An arginine on a loop of the target, primosomal replication protein N, sat where two helices of a 94-residue minibinder met it with acidic and aromatic side chains. Every structure and outcome described here was computed, and none was measured.

The target sequence was: MNRLLISGALIQVEPLRYSPAGVPIAEAVVLHRSTQAVAAQTRQVECELTVQASGALADQLAKLPAATQVKLEGALNRRSVNSRQLILILNRIEKE

The starting binder was: SEEAEAAMFREADIIRELLLAGRFDEAEERAARFLESNGVVIVFTFRKNDEDDDTYIAKFDSEDDPDKLILSADDIAQFLAYLVDKAIERAANQ

Modelled complex:
Amino acid sequence: MNRLLISGALIQVEPLRYSPAGVPIAEAVVLHRSTQAVAAQTRQVECELTVQASGALADQLAKLPAATQVKLEGALNRRSVNSRQLILILNRIEKE
Amino acid sequence: SEEAEAAMFREADIIRELLLAGRFDEAEERAARFLESNGVVIVFTFRKNDEDDDTYIAKFDSEDDPDKLILSADDIAQFLAYLVDKAIERAANQ
């Protein structure tokens, strides 16, 4: 199983591009920010994750404004076979 | 550098092995030190996925619907290394 649920704000929404087969592809970066309570202290948590959608989901992602708060679900994968870069392949976008 | 990159992979591999051994408290502490020493202030909790013996649940959010990862030990280790890579990249661009 490979499943990641992350919430955050979209901070880099790239224009649509298209695969050789004509399928729309969209990329964005989601910035997660939250707080953790650790031993009676509060800590700020921040992480960024590149996300990618295709088809109808790509059309949905590409038109969201920057700073839109979202809940995302997908599968974590390498950007390419030999890449250390990770990307979340989306199967669900929920605008908050 | 190759030395810093190799060190990062060694730390990630140690965490992967601790997860595989079911030593979750040790994995949590090791991951926290690895992340914090590289500027990533995130505390993960780890546990076995009762629905799939090959995956683990990593959580790092304490508020809304908790954000979580359901991944193999290798993929969790890769994600931790990815977070460090992004923090280093961000610092270099300041």

That arginine was the target's R84. Elsewhere, the binder's third strand paired with the backbone of target R3 and L5, while its third helix lay against target L49, L76 and L86. This design was the first baseline, the running best from which each candidate was made and against which it was judged.

The first candidate changed F to I at position 79, in the third helix, where the ring had rested on target L76. It scored far below the baseline. No reliable binding arrangement emerged, suggesting that a smaller, branched side chain could not fill the ring's place.

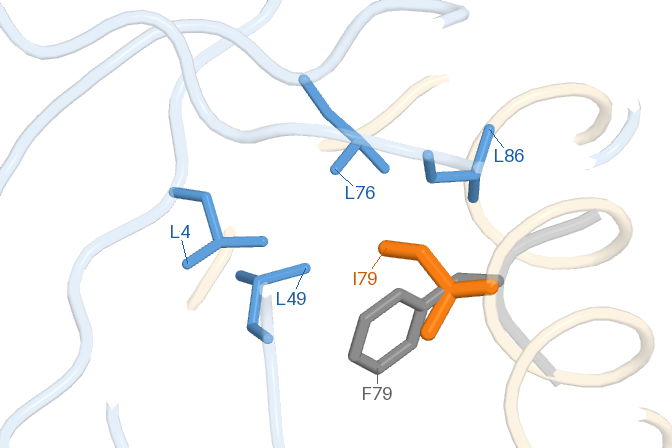
F to I at position 79 is overlaid on the earlier pose near target L4, L49, L76 and L86, with the old side chain gray, the new one orange and target residues blue. These views use one predicted model apiece and draw its polar contacts as dashes; a bond that most other predictions lack is treated as absent in the text.

In the binder's second strand, F60 lay against target H32 and made a backbone hydrogen bond to Q36. Changing F to R at position 60 was predicted to be severely damaging. The complex became uncertain, perhaps because a flexible, charged side chain packed poorly there.

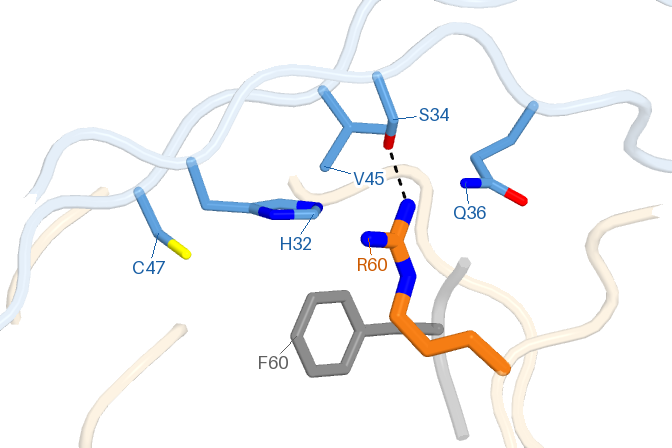
F to R at position 60 appears with target H32, S34, Q36, V45 and C47.

Another candidate altered the same ring beside target H32, with F to Y at position 60. It was predicted to bind more weakly. Tyrosine still touched H32, but the bond to target Q36 disappeared, as did binder I70's contact with target M1. The ring apparently preserved the docking, while its added hydroxyl fitted less comfortably.

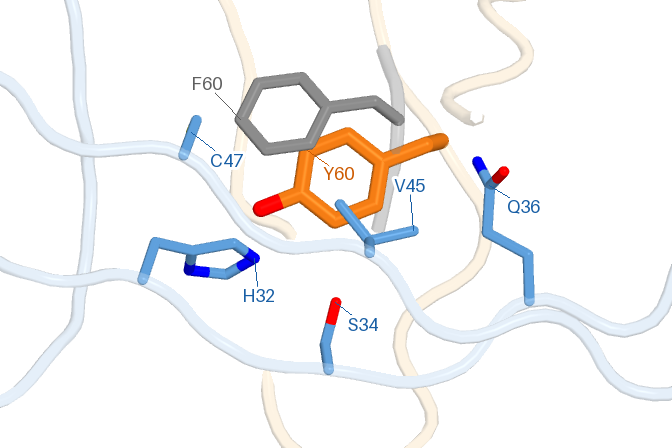
F to Y at position 60 is shown among target H32, S34, Q36, V45 and C47.

E to P at position 63 replaced a loop glutamate that hydrogen-bonded to target T35. The mutation was predicted to be tolerated, without benefit, and was not kept. Proline made no lasting target contact, so that bond probably contributed little.

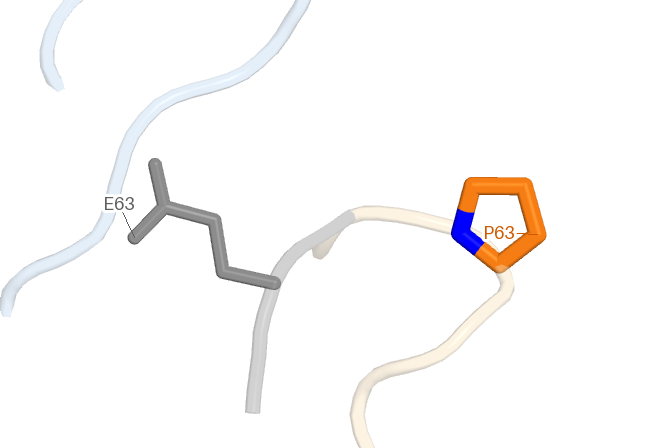
E to P at position 63 is shown with the old binder overlaid on the new pose and no target residue near enough to draw.

The binder's loop residue I42 leaned on target V45. With I to G at position 42, the predicted effect was strongly negative. The binder could not be placed reliably, plausibly because glycine removed a nonpolar contact and loosened the loop.

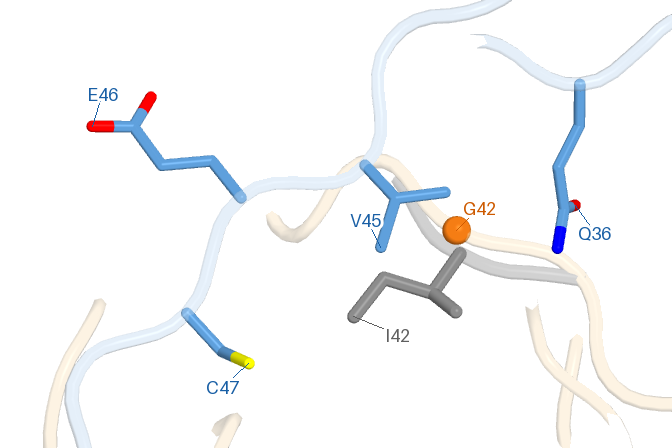
I to G at position 42 appears beside target Q36, V45, E46 and C47.

One candidate combined D to I at position 52, whose aspartate hydrogen-bonded from a loop to target M1's backbone, with F to I at position 60, beside target H32 and Q36. It scored far below the baseline. No dependable complex was found, and the lost polar group, the lost ring or both could have been responsible.

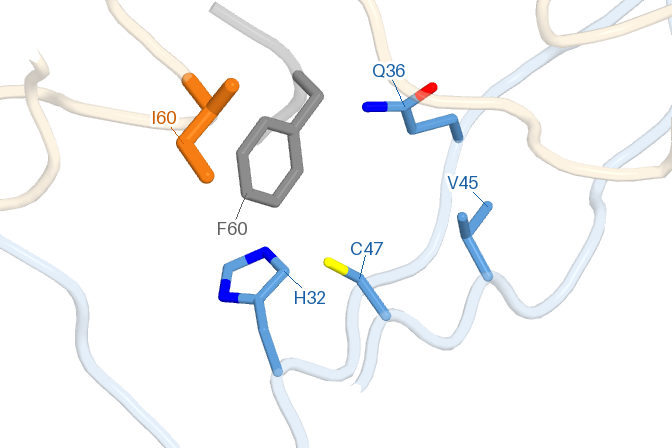
F to I at position 60 is drawn with target H32, Q36, V45 and C47.

On the binder's third helix, Y82 touched target L49 and L86 and hydrogen-bonded to the backbone of E48. With Y to N at position 82, the binder was predicted to bind much more weakly. Its placement became doubtful; asparagine was probably too short and polar to do both jobs.

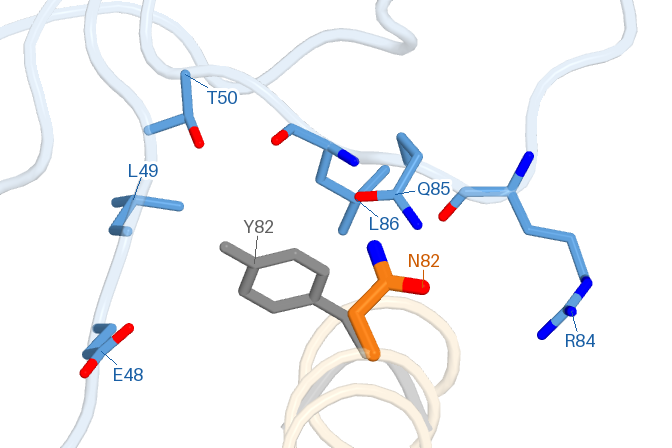
Y to N at position 82 is overlaid on the earlier pose near target E48, L49, T50 and L86.

Next, L to F at position 71, a third-strand site touching target N2 and L76, accompanied Y to I at position 82, beside target E48, L49 and L86. The pair was predicted to be highly damaging, and no convincing docking remained. Isoleucine lacked tyrosine's hydroxyl and phenylalanine added bulk, but their effects could not be separated.

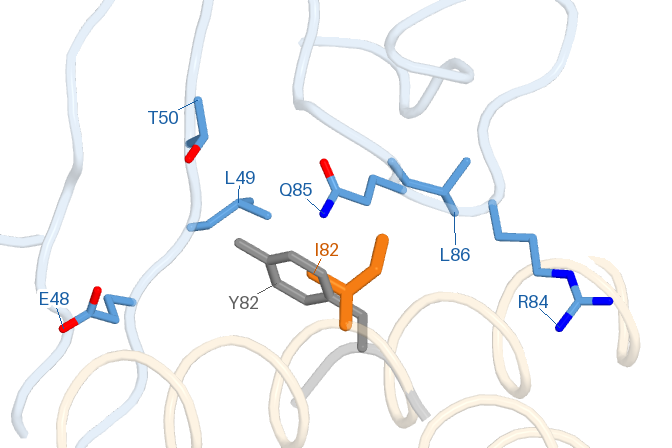
Y to I at position 82 appears with target E48, L49, T50 and L86.

E to D at position 63 shortened the loop side chain that reached target T35. This candidate scored level with the baseline, which stayed in place. Aspartate held no consistent contact, again suggesting a dispensable hydrogen bond.

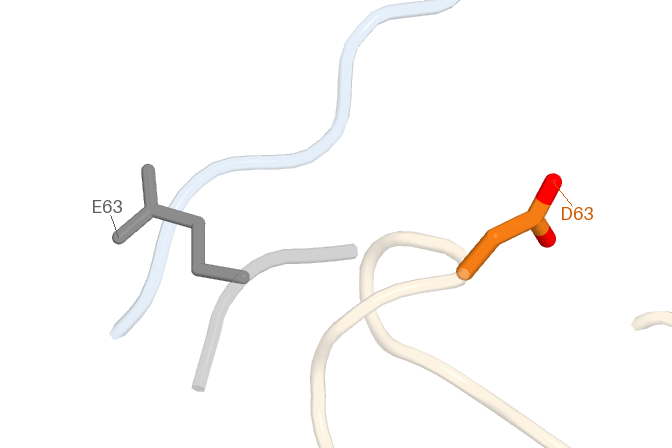
E to D at position 63 is shown with the old binder superimposed on the new pose and no target residue within drawing range.

L to E at position 71 altered only the leucine against target N2 and L76. The predicted effect was large and negative. The complex was left unresolved, likely reflecting the cost of pressing a charge against the target's leucine.

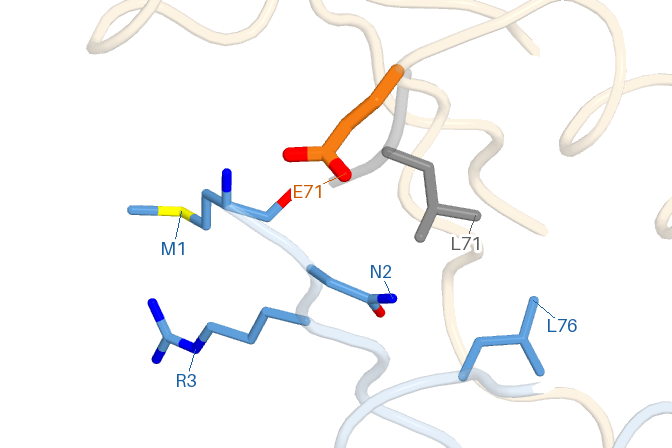
L to E at position 71 is overlaid on the earlier pose beside target M1, N2, R3 and L76.

The binder's loop residue S62 only grazed target T35 and Q36. S to A at position 62 was predicted to be neutral and was not carried forward. Alanine had no persistent partner, and the hydroxyl seemed to have added little.

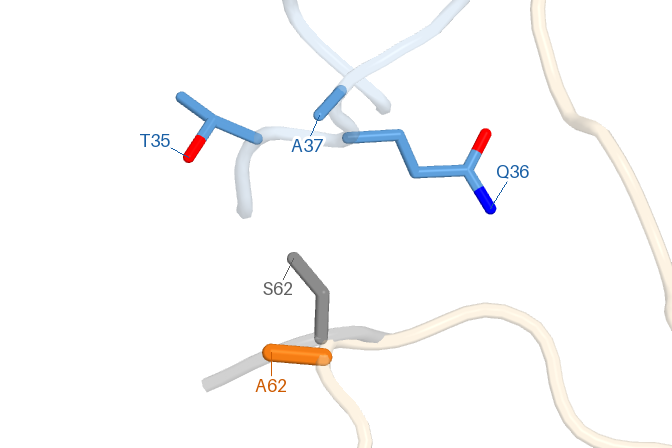
S to A at position 62 appears near target T35, Q36 and A37.

One residue earlier, D to G at position 61 removed a side chain resting on target H32. This candidate scored above the baseline and replaced it. Glycine merely brushed target H32, S34 and Q36, and binder F60 lost its backbone bond to Q36. These contacts did not explain the gain, though a freer or less charged loop may have helped.

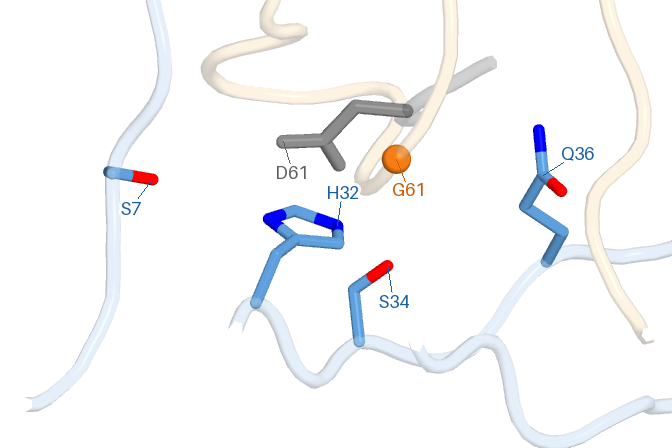
D to G at position 61 is shown with target S7, H32, S34 and Q36.

D to M at position 75 and A to M at position 81 changed third-helix residues that had no regular target contact. The candidate was predicted to bind more tightly, and both mutations entered the baseline. Binder M75 now lay against target L76, while M81 found no steady partner. Extra nonpolar cover for that leucine was a plausible reason, although neither mutation was tested alone.

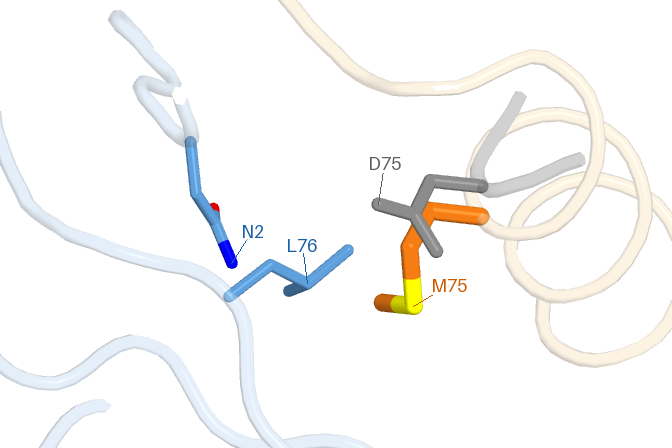
D to M at position 75 appears beside target N2 and L76.

V to M at position 41, in a loop against target R43, came with L to F at position 71, against target N2 and L76. Together they scored far below the baseline. Both sites kept their partners and F71 also reached target R3, but binder F79 lost a contact it had by then with target L4. The larger ring may have crowded this patch, though the methionine could have shared the blame.

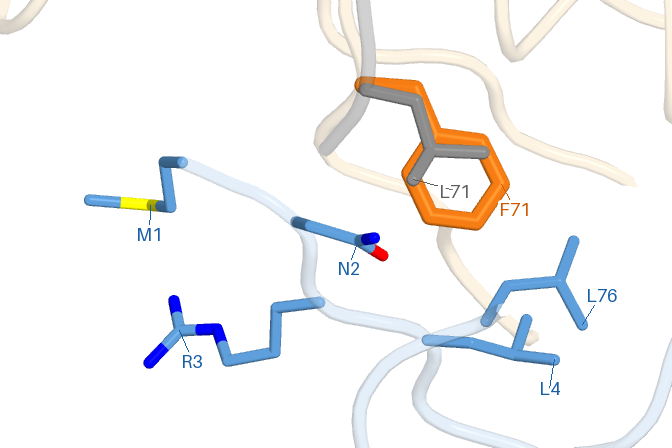
L to F at position 71 is drawn among target M1, N2, R3, L4 and L76.

In the binder's third strand, D67 touched target L5, I6 and S7 and hydrogen-bonded to S7 and H32. D to V at position 67 was predicted to be highly advantageous and joined the baseline. Valine settled against target I6 and H32, and binder F60 shifted from H32 to target V45. Binder S62 and D65 gained hydrogen bonds to target S34 and S7, respectively, while D65's salt bridge to target K71 and binder F79's contact with target L4 were lost. A nonpolar, strand-favoring residue probably suited this spot better than a charge.

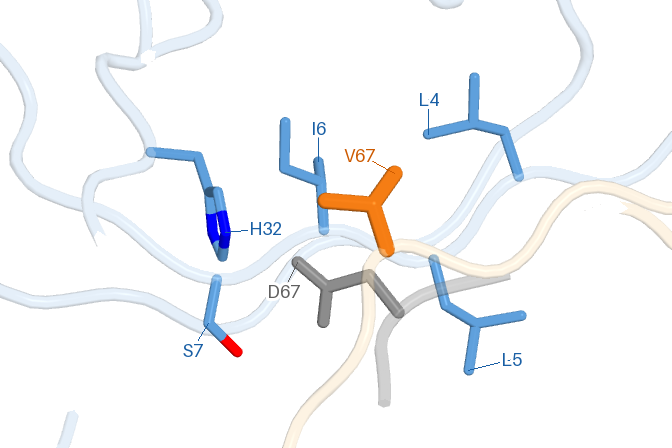
D to V at position 67 appears with target L4, L5, I6, S7 and H32.

K to I at position 68, whose backbone paired with target L5, was combined with R to K at position 90, a third-helix site by then only skimming target E48. Predicted binding was essentially unchanged, and neither was kept. Isoleucine retained the pairing and leaned on L5, lysine formed a salt bridge with target E46, and binder S62 gained a backbone bond with target T35. The added contacts brought no evident advantage.

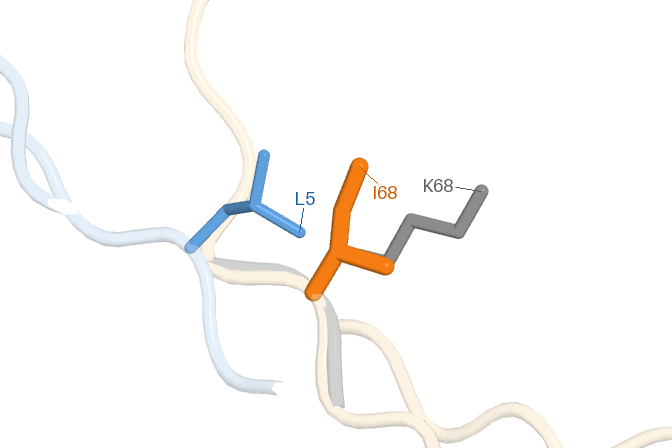
K to I at position 68 is shown beside target L5.

L to Y at position 69 enlarged the third-strand residue resting on target L4. This candidate was predicted to bind far more weakly. No trustworthy arrangement was found, perhaps because the space could not take a bulky ring with a polar tip.

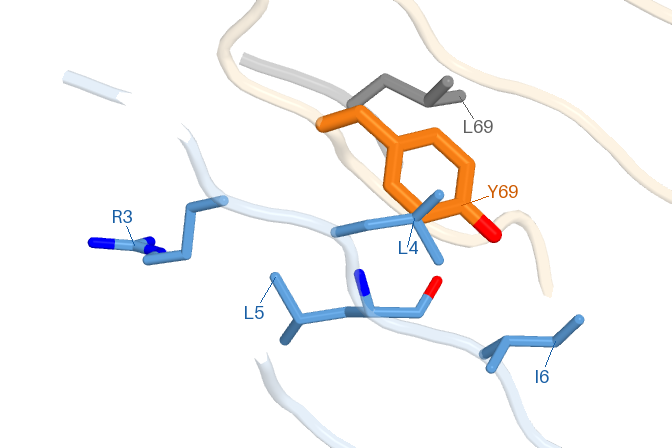
L to Y at position 69 is overlaid on the earlier pose near target R3, L4, L5 and I6.

The best design overall carried G61, V67, M75 and M81, scored far above the start and had a confidently predicted interface.

Its sequence was: SEEAEAAMFREADIIRELLLAGRFDEAEERAARFLESNGVVIVFTFRKNDEDDDTYIAKFGSEDDPVKLILSADMIAQFLMYLVDKAIERAANQ

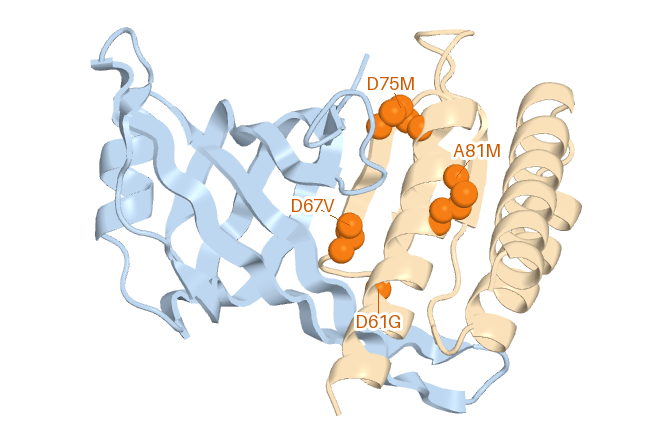
The final complex shows the target in pale blue and the binder in pale orange, with side chains that differ from the start as orange spheres.

For this target, the predictions favored a binder strand paired with target R3 and L5 and bearing modest nonpolar side chains: valine at 67 and leucines at 69 and 71. On the binder's third helix they favored phenylalanine at 79 and tyrosine at 82 over the target's leucines, with methionines at 75 and 81 supported only as a pair. They also preferred phenylalanine at 60 and isoleucine at 42 against target V45, and glycine at 61. Binder E5, F9 and D85 still met target R84, but were never varied.

Binder positions 62 and 63 tolerated the substitutions tried, as did 68 and 90 together. What the predictions disfavored was charge at 60, 67 or 71, smaller side chains at 42, 79 or 82, and an aromatic ring at 69 and probably at 71.